# Mutating an antibody against ribosomal protein uS8

A tyrosine on a strand of bacterial small ribosomal subunit protein uS8 meets both chains of the starting antibody Fv. Around it lie arginine-rich loops and parts of the target's helices.

Target sequence: MMTDPISDMLARIRNAALARHDRAEMPHSHVKQHIAAVLKAEGFLDDVRVSEGEGRKTLTLVMRYGRDRASAIDGVRRISAPGRRVYVRFDRIPRVRSGMGISILSTSRGVMTDRQAREQRVGGELLCEVW

Starting design: VH: QVQLVQSGAEVKKPGASVKVSCKGSGYNFEFFNIHWVRQAPGQRLEWIGEIFPLDEDEYYNQKFKGRVTLTVDISASTAYMELSSLRSEDTAVYYCARIRFPGLDEDDEDVWGQGTLVTVSS VL: DVVMTQSPLSLPVTPGEPASISCRSSQSLVDSNGDTYLNWYLQKPGQSPQLLIYGASNRASGVPDRFSGSGSGTDFTLKISRVEAEDVGVYYCMQALQGPYTFGQGTKVEIK

All structures here are generated by a model, and all binding effects are predicted from them rather than measured. H: and L: mark the binder's heavy and light chains, each numbered sequentially; residues without a prefix belong to the target.

## Design 1: H:F31S

Does H:F31S gain or lose affinity compared with the starting design?

Result: It loses a great deal of predicted affinity. In CDR-H1, H:F31 rests against target loop residues S108 and G110. The serine variant cannot be placed reliably, perhaps because it lacks the ring's packing surface.

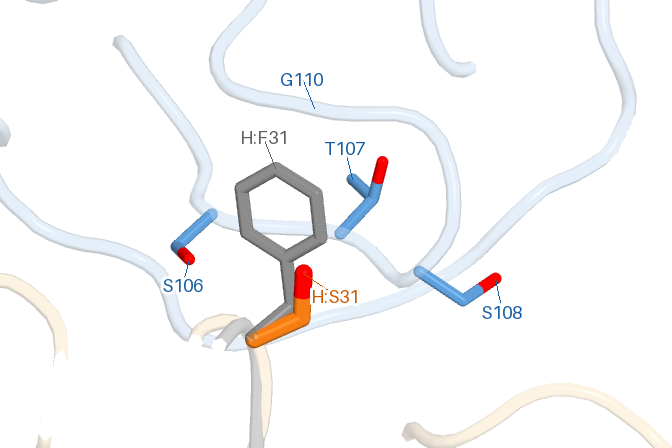
H:F31S near S108 and G110, with the old side chain gray, the new one orange and target residues blue. These views use one predicted model apiece and draw its polar contacts as dashes; the text goes by what most predictions agree on, which may be fewer bonds.

## Design 2: H:F31H

Is binding impaired by H:F31H?

Result: Yes, predicted binding is impaired. Histidine touches S108 and hydrogen-bonds to its backbone, but gives up G110. The loss is milder than with serine, suggesting that a ring helps and a nonpolar ring helps more.

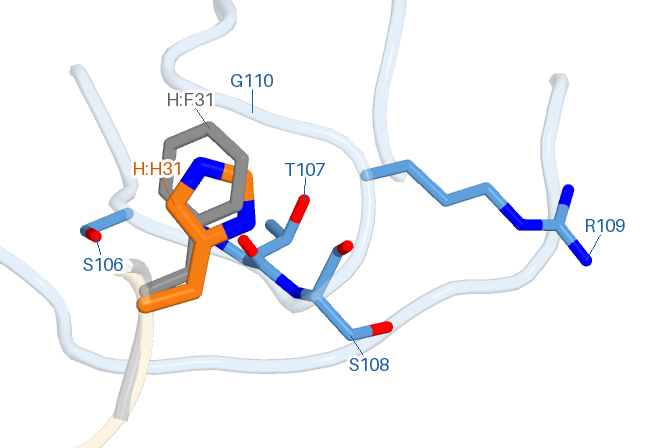
H:F31H beside the target stretch from S106 to G110.

## Design 3: H:Y59F

What does H:Y59F do to binding?

Result: It leaves predicted binding about unchanged. Either ring at this CDR-H2 position lies against P82 and G83, so the hydroxyl appears dispensable. Although H:D57 also picks up P82, the running best keeps tyrosine.

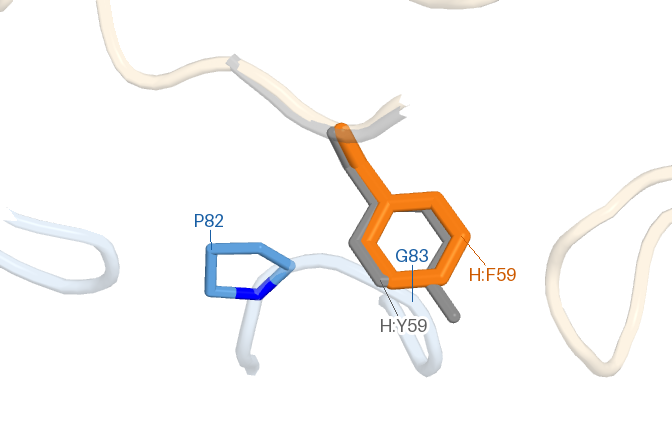
H:Y59F beside P82 and G83.

## Design 4: H:D55M

If the H:D55M variant were built, would it beat the running best?

Result: Probably not; it is expected to fall far short. H:D55 in CDR-H2 touches P5 and V31 and hydrogen-bonds to S29. Methionine yields no trustworthy pose, and may be too long or too nonpolar for this spot.

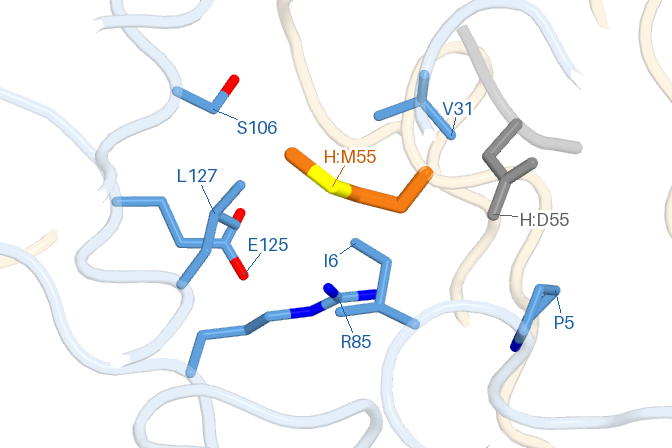
H:D55M among target residues including P5, I6 and V31.

## Design 5: L:Y37N

Does binding survive L:Y37N intact?

Result: No, modelled binding weakens sharply. The CDR-L1 tyrosine hydrogen-bonds to the backbone of Y87, whereas asparagine holds no consistent contact. Its amide can form hydrogen bonds but probably cannot reach that far.

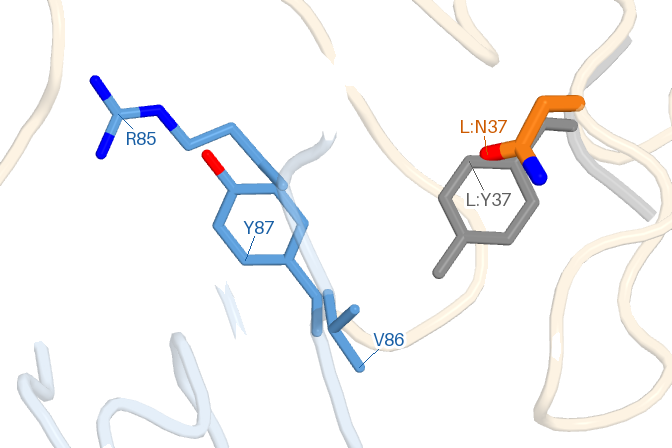
L:Y37N near R85, V86 and Y87.

## Design 6: H:L54Y

In what direction, if any, would H:L54Y move binding?

Result: Steeply downward, by prediction. H:L54 in CDR-H2 nestles against the target's helical H30, V31 and H34. The tyrosine variant has no dependable placement, so crowding by the larger ring is only a plausible explanation.

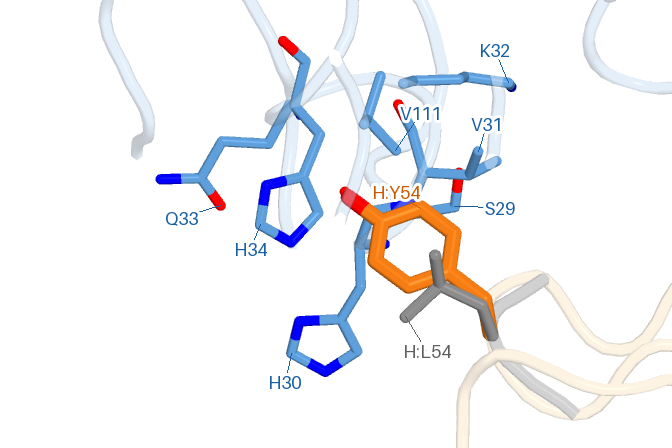
H:L54Y laid onto the earlier design's pose, near the target's H30, V31 and H34.

## Design 7: H:Y59G

Does H:Y59G gain or lose affinity against the running best?

Result: Computed affinity drops heavily. Glycine removes the ring covering P82 and G83, and the pose becomes uncertain. Since phenylalanine is tolerated, the ring seems to be what matters, though added backbone flexibility could also hurt.

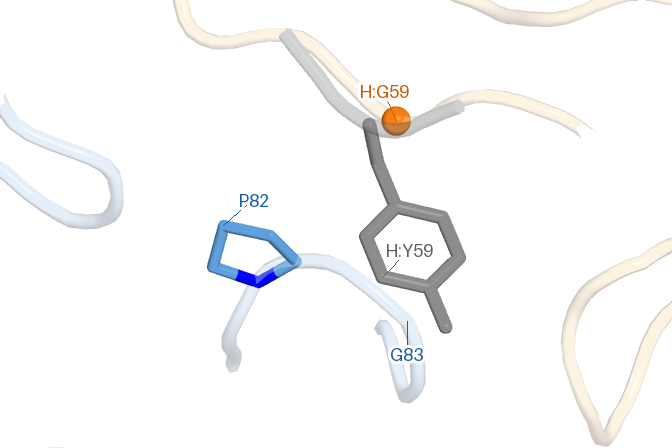
H:Y59G beside P82 and G83.

## Design 8: H:L54N

Is binding impaired by H:L54N?

Result: Yes, severely, in the prediction. A polar amide replaces the leucine against the target's H30, V31 and H34, and no reliable arrangement emerges. Together with the tyrosine result, this suggests a need for moderate size and nonpolar character.

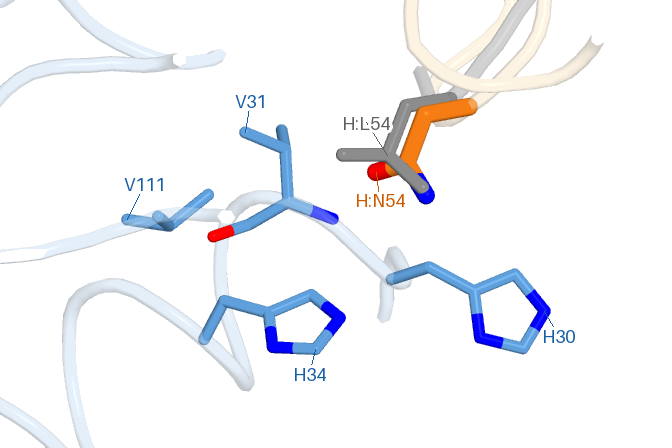
H:L54N overlaid on the earlier design's pose, with the target's H30, V31, H34 and V111.

## Design 9: H:E58P

What does H:E58P do to binding?

Result: It enhances predicted binding and enters the running best. Glutamate at this CDR-H2 position only grazes M1, while proline packs against it. That nonpolar contact, or a stiffer loop, may outweigh two losses nearby: the hydrogen bond from H:D55 to S29 and the salt bridge from H:D57 to R85.

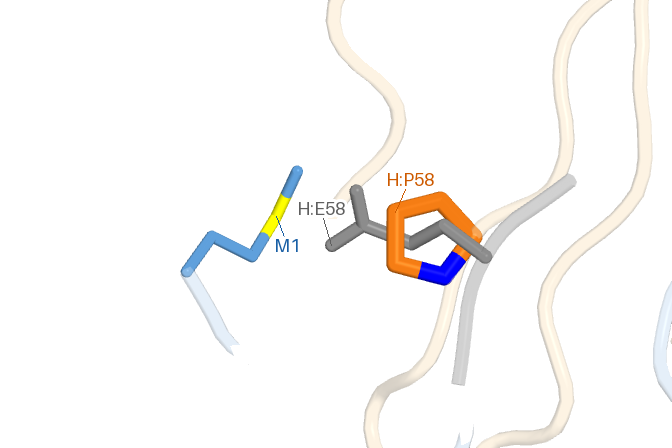
H:E58P beside M1.

## Design 10: L:Y37W

Would a variant with L:Y37W beat the running best?

Result: Probably not; it is predicted to fall short. Tryptophan leans on Y87 but loses tyrosine's hydrogen bond to that backbone. Aromatic packing may partly compensate, which would explain why the penalty is smaller than with asparagine.

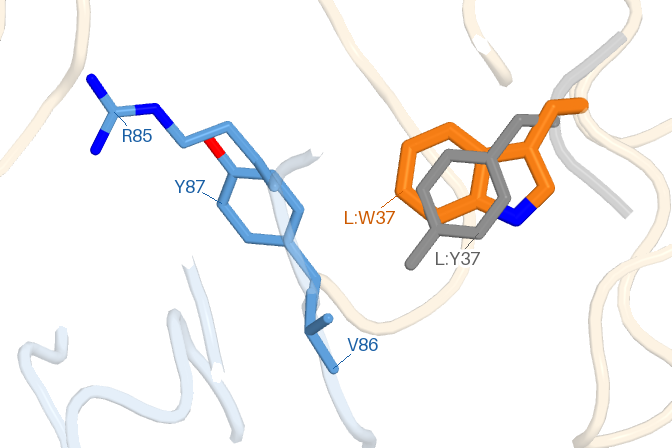
L:Y37W near R85, V86 and Y87.

## Design 11: L:Y101K

Does binding survive L:Y101K intact?

Result: Yes, modelled binding is essentially intact. The CDR-L3 tyrosine only brushes G83 and R85, and lysine finds no lasting partner. Other shifts may cancel: L:Y37 gains packing with Y87, L:L97 meets R84, and H:D55 escapes the like-charged D4, but H:G103 loses its backbone hydrogen bond with R89. The mutation is not kept.

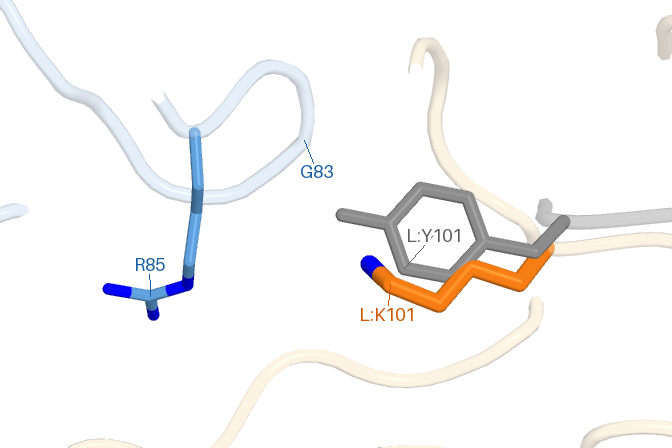
L:Y101K near G83 and R85.

## Design 12: H:D105N

In what direction, if any, would H:D105N move binding?

Result: Predicted binding stays about level. In CDR-H3, both residues touch V122 and hydrogen-bond to the backbone of G123, so the negative charge seems unnecessary. The running best retains aspartate.

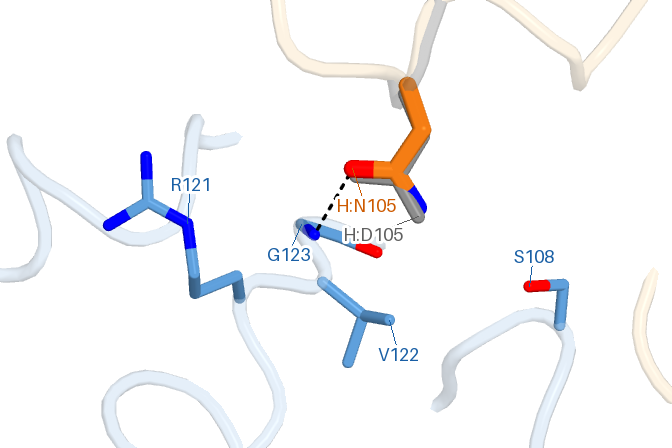
H:D105N beside V122 and G123.

## Design 13: H:L104G

Does H:L104G gain or lose affinity against the running best?

Result: It gains predicted affinity and is carried forward with H:E58P. The CDR-H3 leucine lies against Y87 and G124, while glycine merely skims Y87, V88 and R89, so local contacts do not explain the gain. A smaller, more flexible residue may let the interface resettle: H:D57 now hydrogen-bonds to the backbone of D4, H:F101 packs against R85, and L:Y101 against G83.

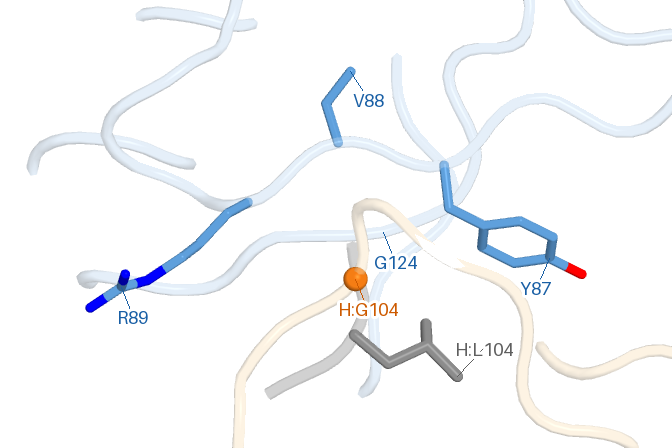
H:L104G with Y87, V88, R89 and G124.

## Design 14: H:F101K

Is binding impaired by H:F101K?

Result: Yes, computed binding is weaker. The CDR-H3 phenylalanine spans R85 and Y87; lysine keeps only Y87, and its positive charge probably suits the arginine poorly. H:F31 loses its contacts with S106 and V111, and H:N33 its hydrogen bond to E125. New contacts elsewhere with S108, R84 and G83 apparently do not compensate.

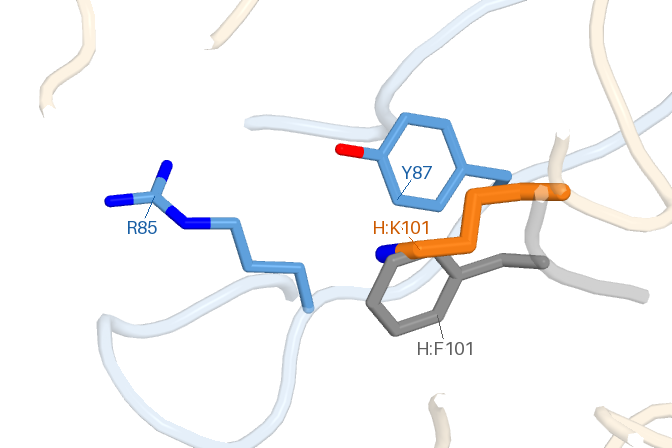
H:F101K beside R85 and Y87.

## Design 15: H:D105K

What does H:D105K do to binding?

Result: It greatly impairs predicted binding. Aspartate in the running best hydrogen-bonds to the backbones of F90 and G123. Lysine still touches V122 but loses both bonds and brings positive charge near R109. H:F31, H:N33 and H:E50 also lose hydrogen bonds, although the light chain gains contacts. Given the earlier tolerance of asparagine, repulsion and extra length are likelier causes than the missing negative charge.

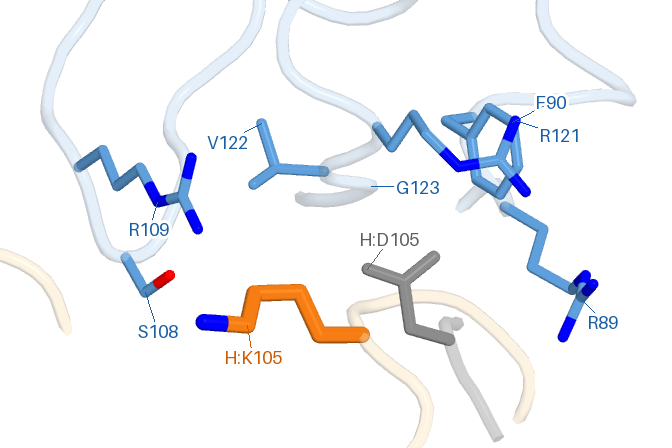
H:D105K among F90, R109, V122 and G123.

## Design 16: H:N28S

If built, would the H:N28S variant beat the running best?

Result: Probably not; they are predicted to be about even. The CDR-H1 asparagine hydrogen-bonds to the backbone of S108, which the shorter serine hardly reaches. That bond appears to add little, and the mutation is not adopted.

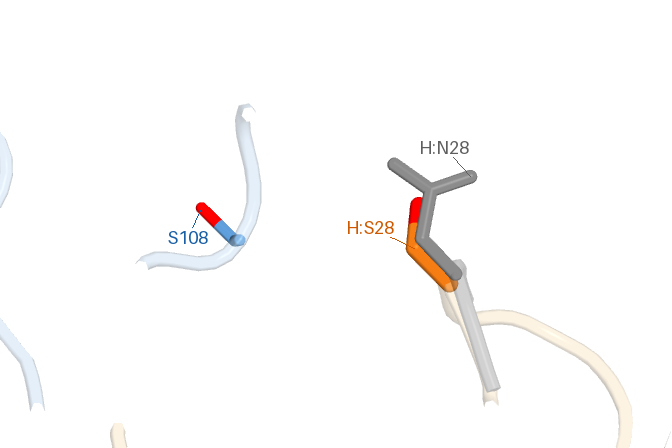
H:N28S beside S108.

## The overall best: H:E58P + H:L104G

This design is predicted to bind far better than the start, and its interface is modelled with confidence.

Final sequence: VH: QVQLVQSGAEVKKPGASVKVSCKGSGYNFEFFNIHWVRQAPGQRLEWIGEIFPLDEDPYYNQKFKGRVTLTVDISASTAYMELSSLRSEDTAVYYCARIRFPGGDEDDEDVWGQGTLVTVSS VL: DVVMTQSPLSLPVTPGEPASISCRSSQSLVDSNGDTYLNWYLQKPGQSPQLLIYGASNRASGVPDRFSGSGSGTDFTLKISRVEAEDVGVYYCMQALQGPYTFGQGTKVEIK

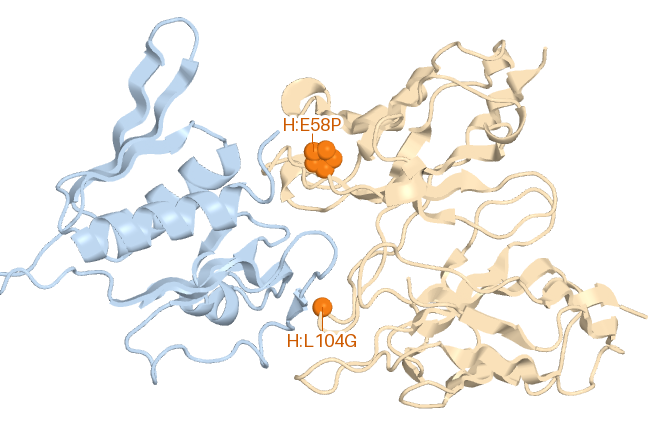
The whole final complex, with the target pale blue, the binder pale orange and the changes H:E58P + H:L104G as orange spheres.

## What this target wants

The predictions favor well-fitted nonpolar side chains: phenylalanine at H:31 against G110 and V111, leucine at H:54 against the helix around V31, tyrosine or phenylalanine at H:59 over P82 and G83, and phenylalanine at H:101 across R85 and Y87. They also favor proline at H:58 and glycine at H:104, possibly for their effects on loop shape.

Among polar positions, they prefer aspartate at H:55, aspartate or asparagine at H:105, and tyrosine at L:37, although that tyrosine's hydrogen bond is absent from the final model. Salt bridges from H:E50 to R85 and L:D35 to R92 appear in both the starting and final models, but no mutation tests them. H:28 and L:101 tolerate the replacements tried.

The predictions argue against stripping the rings from H:31, H:59 or L:37, and against even histidine at H:31 or tryptophan at L:37. They also disfavor bulky or polar replacements at H:54, methionine at H:55, and lysine at H:101 or H:105, where target arginines lie close.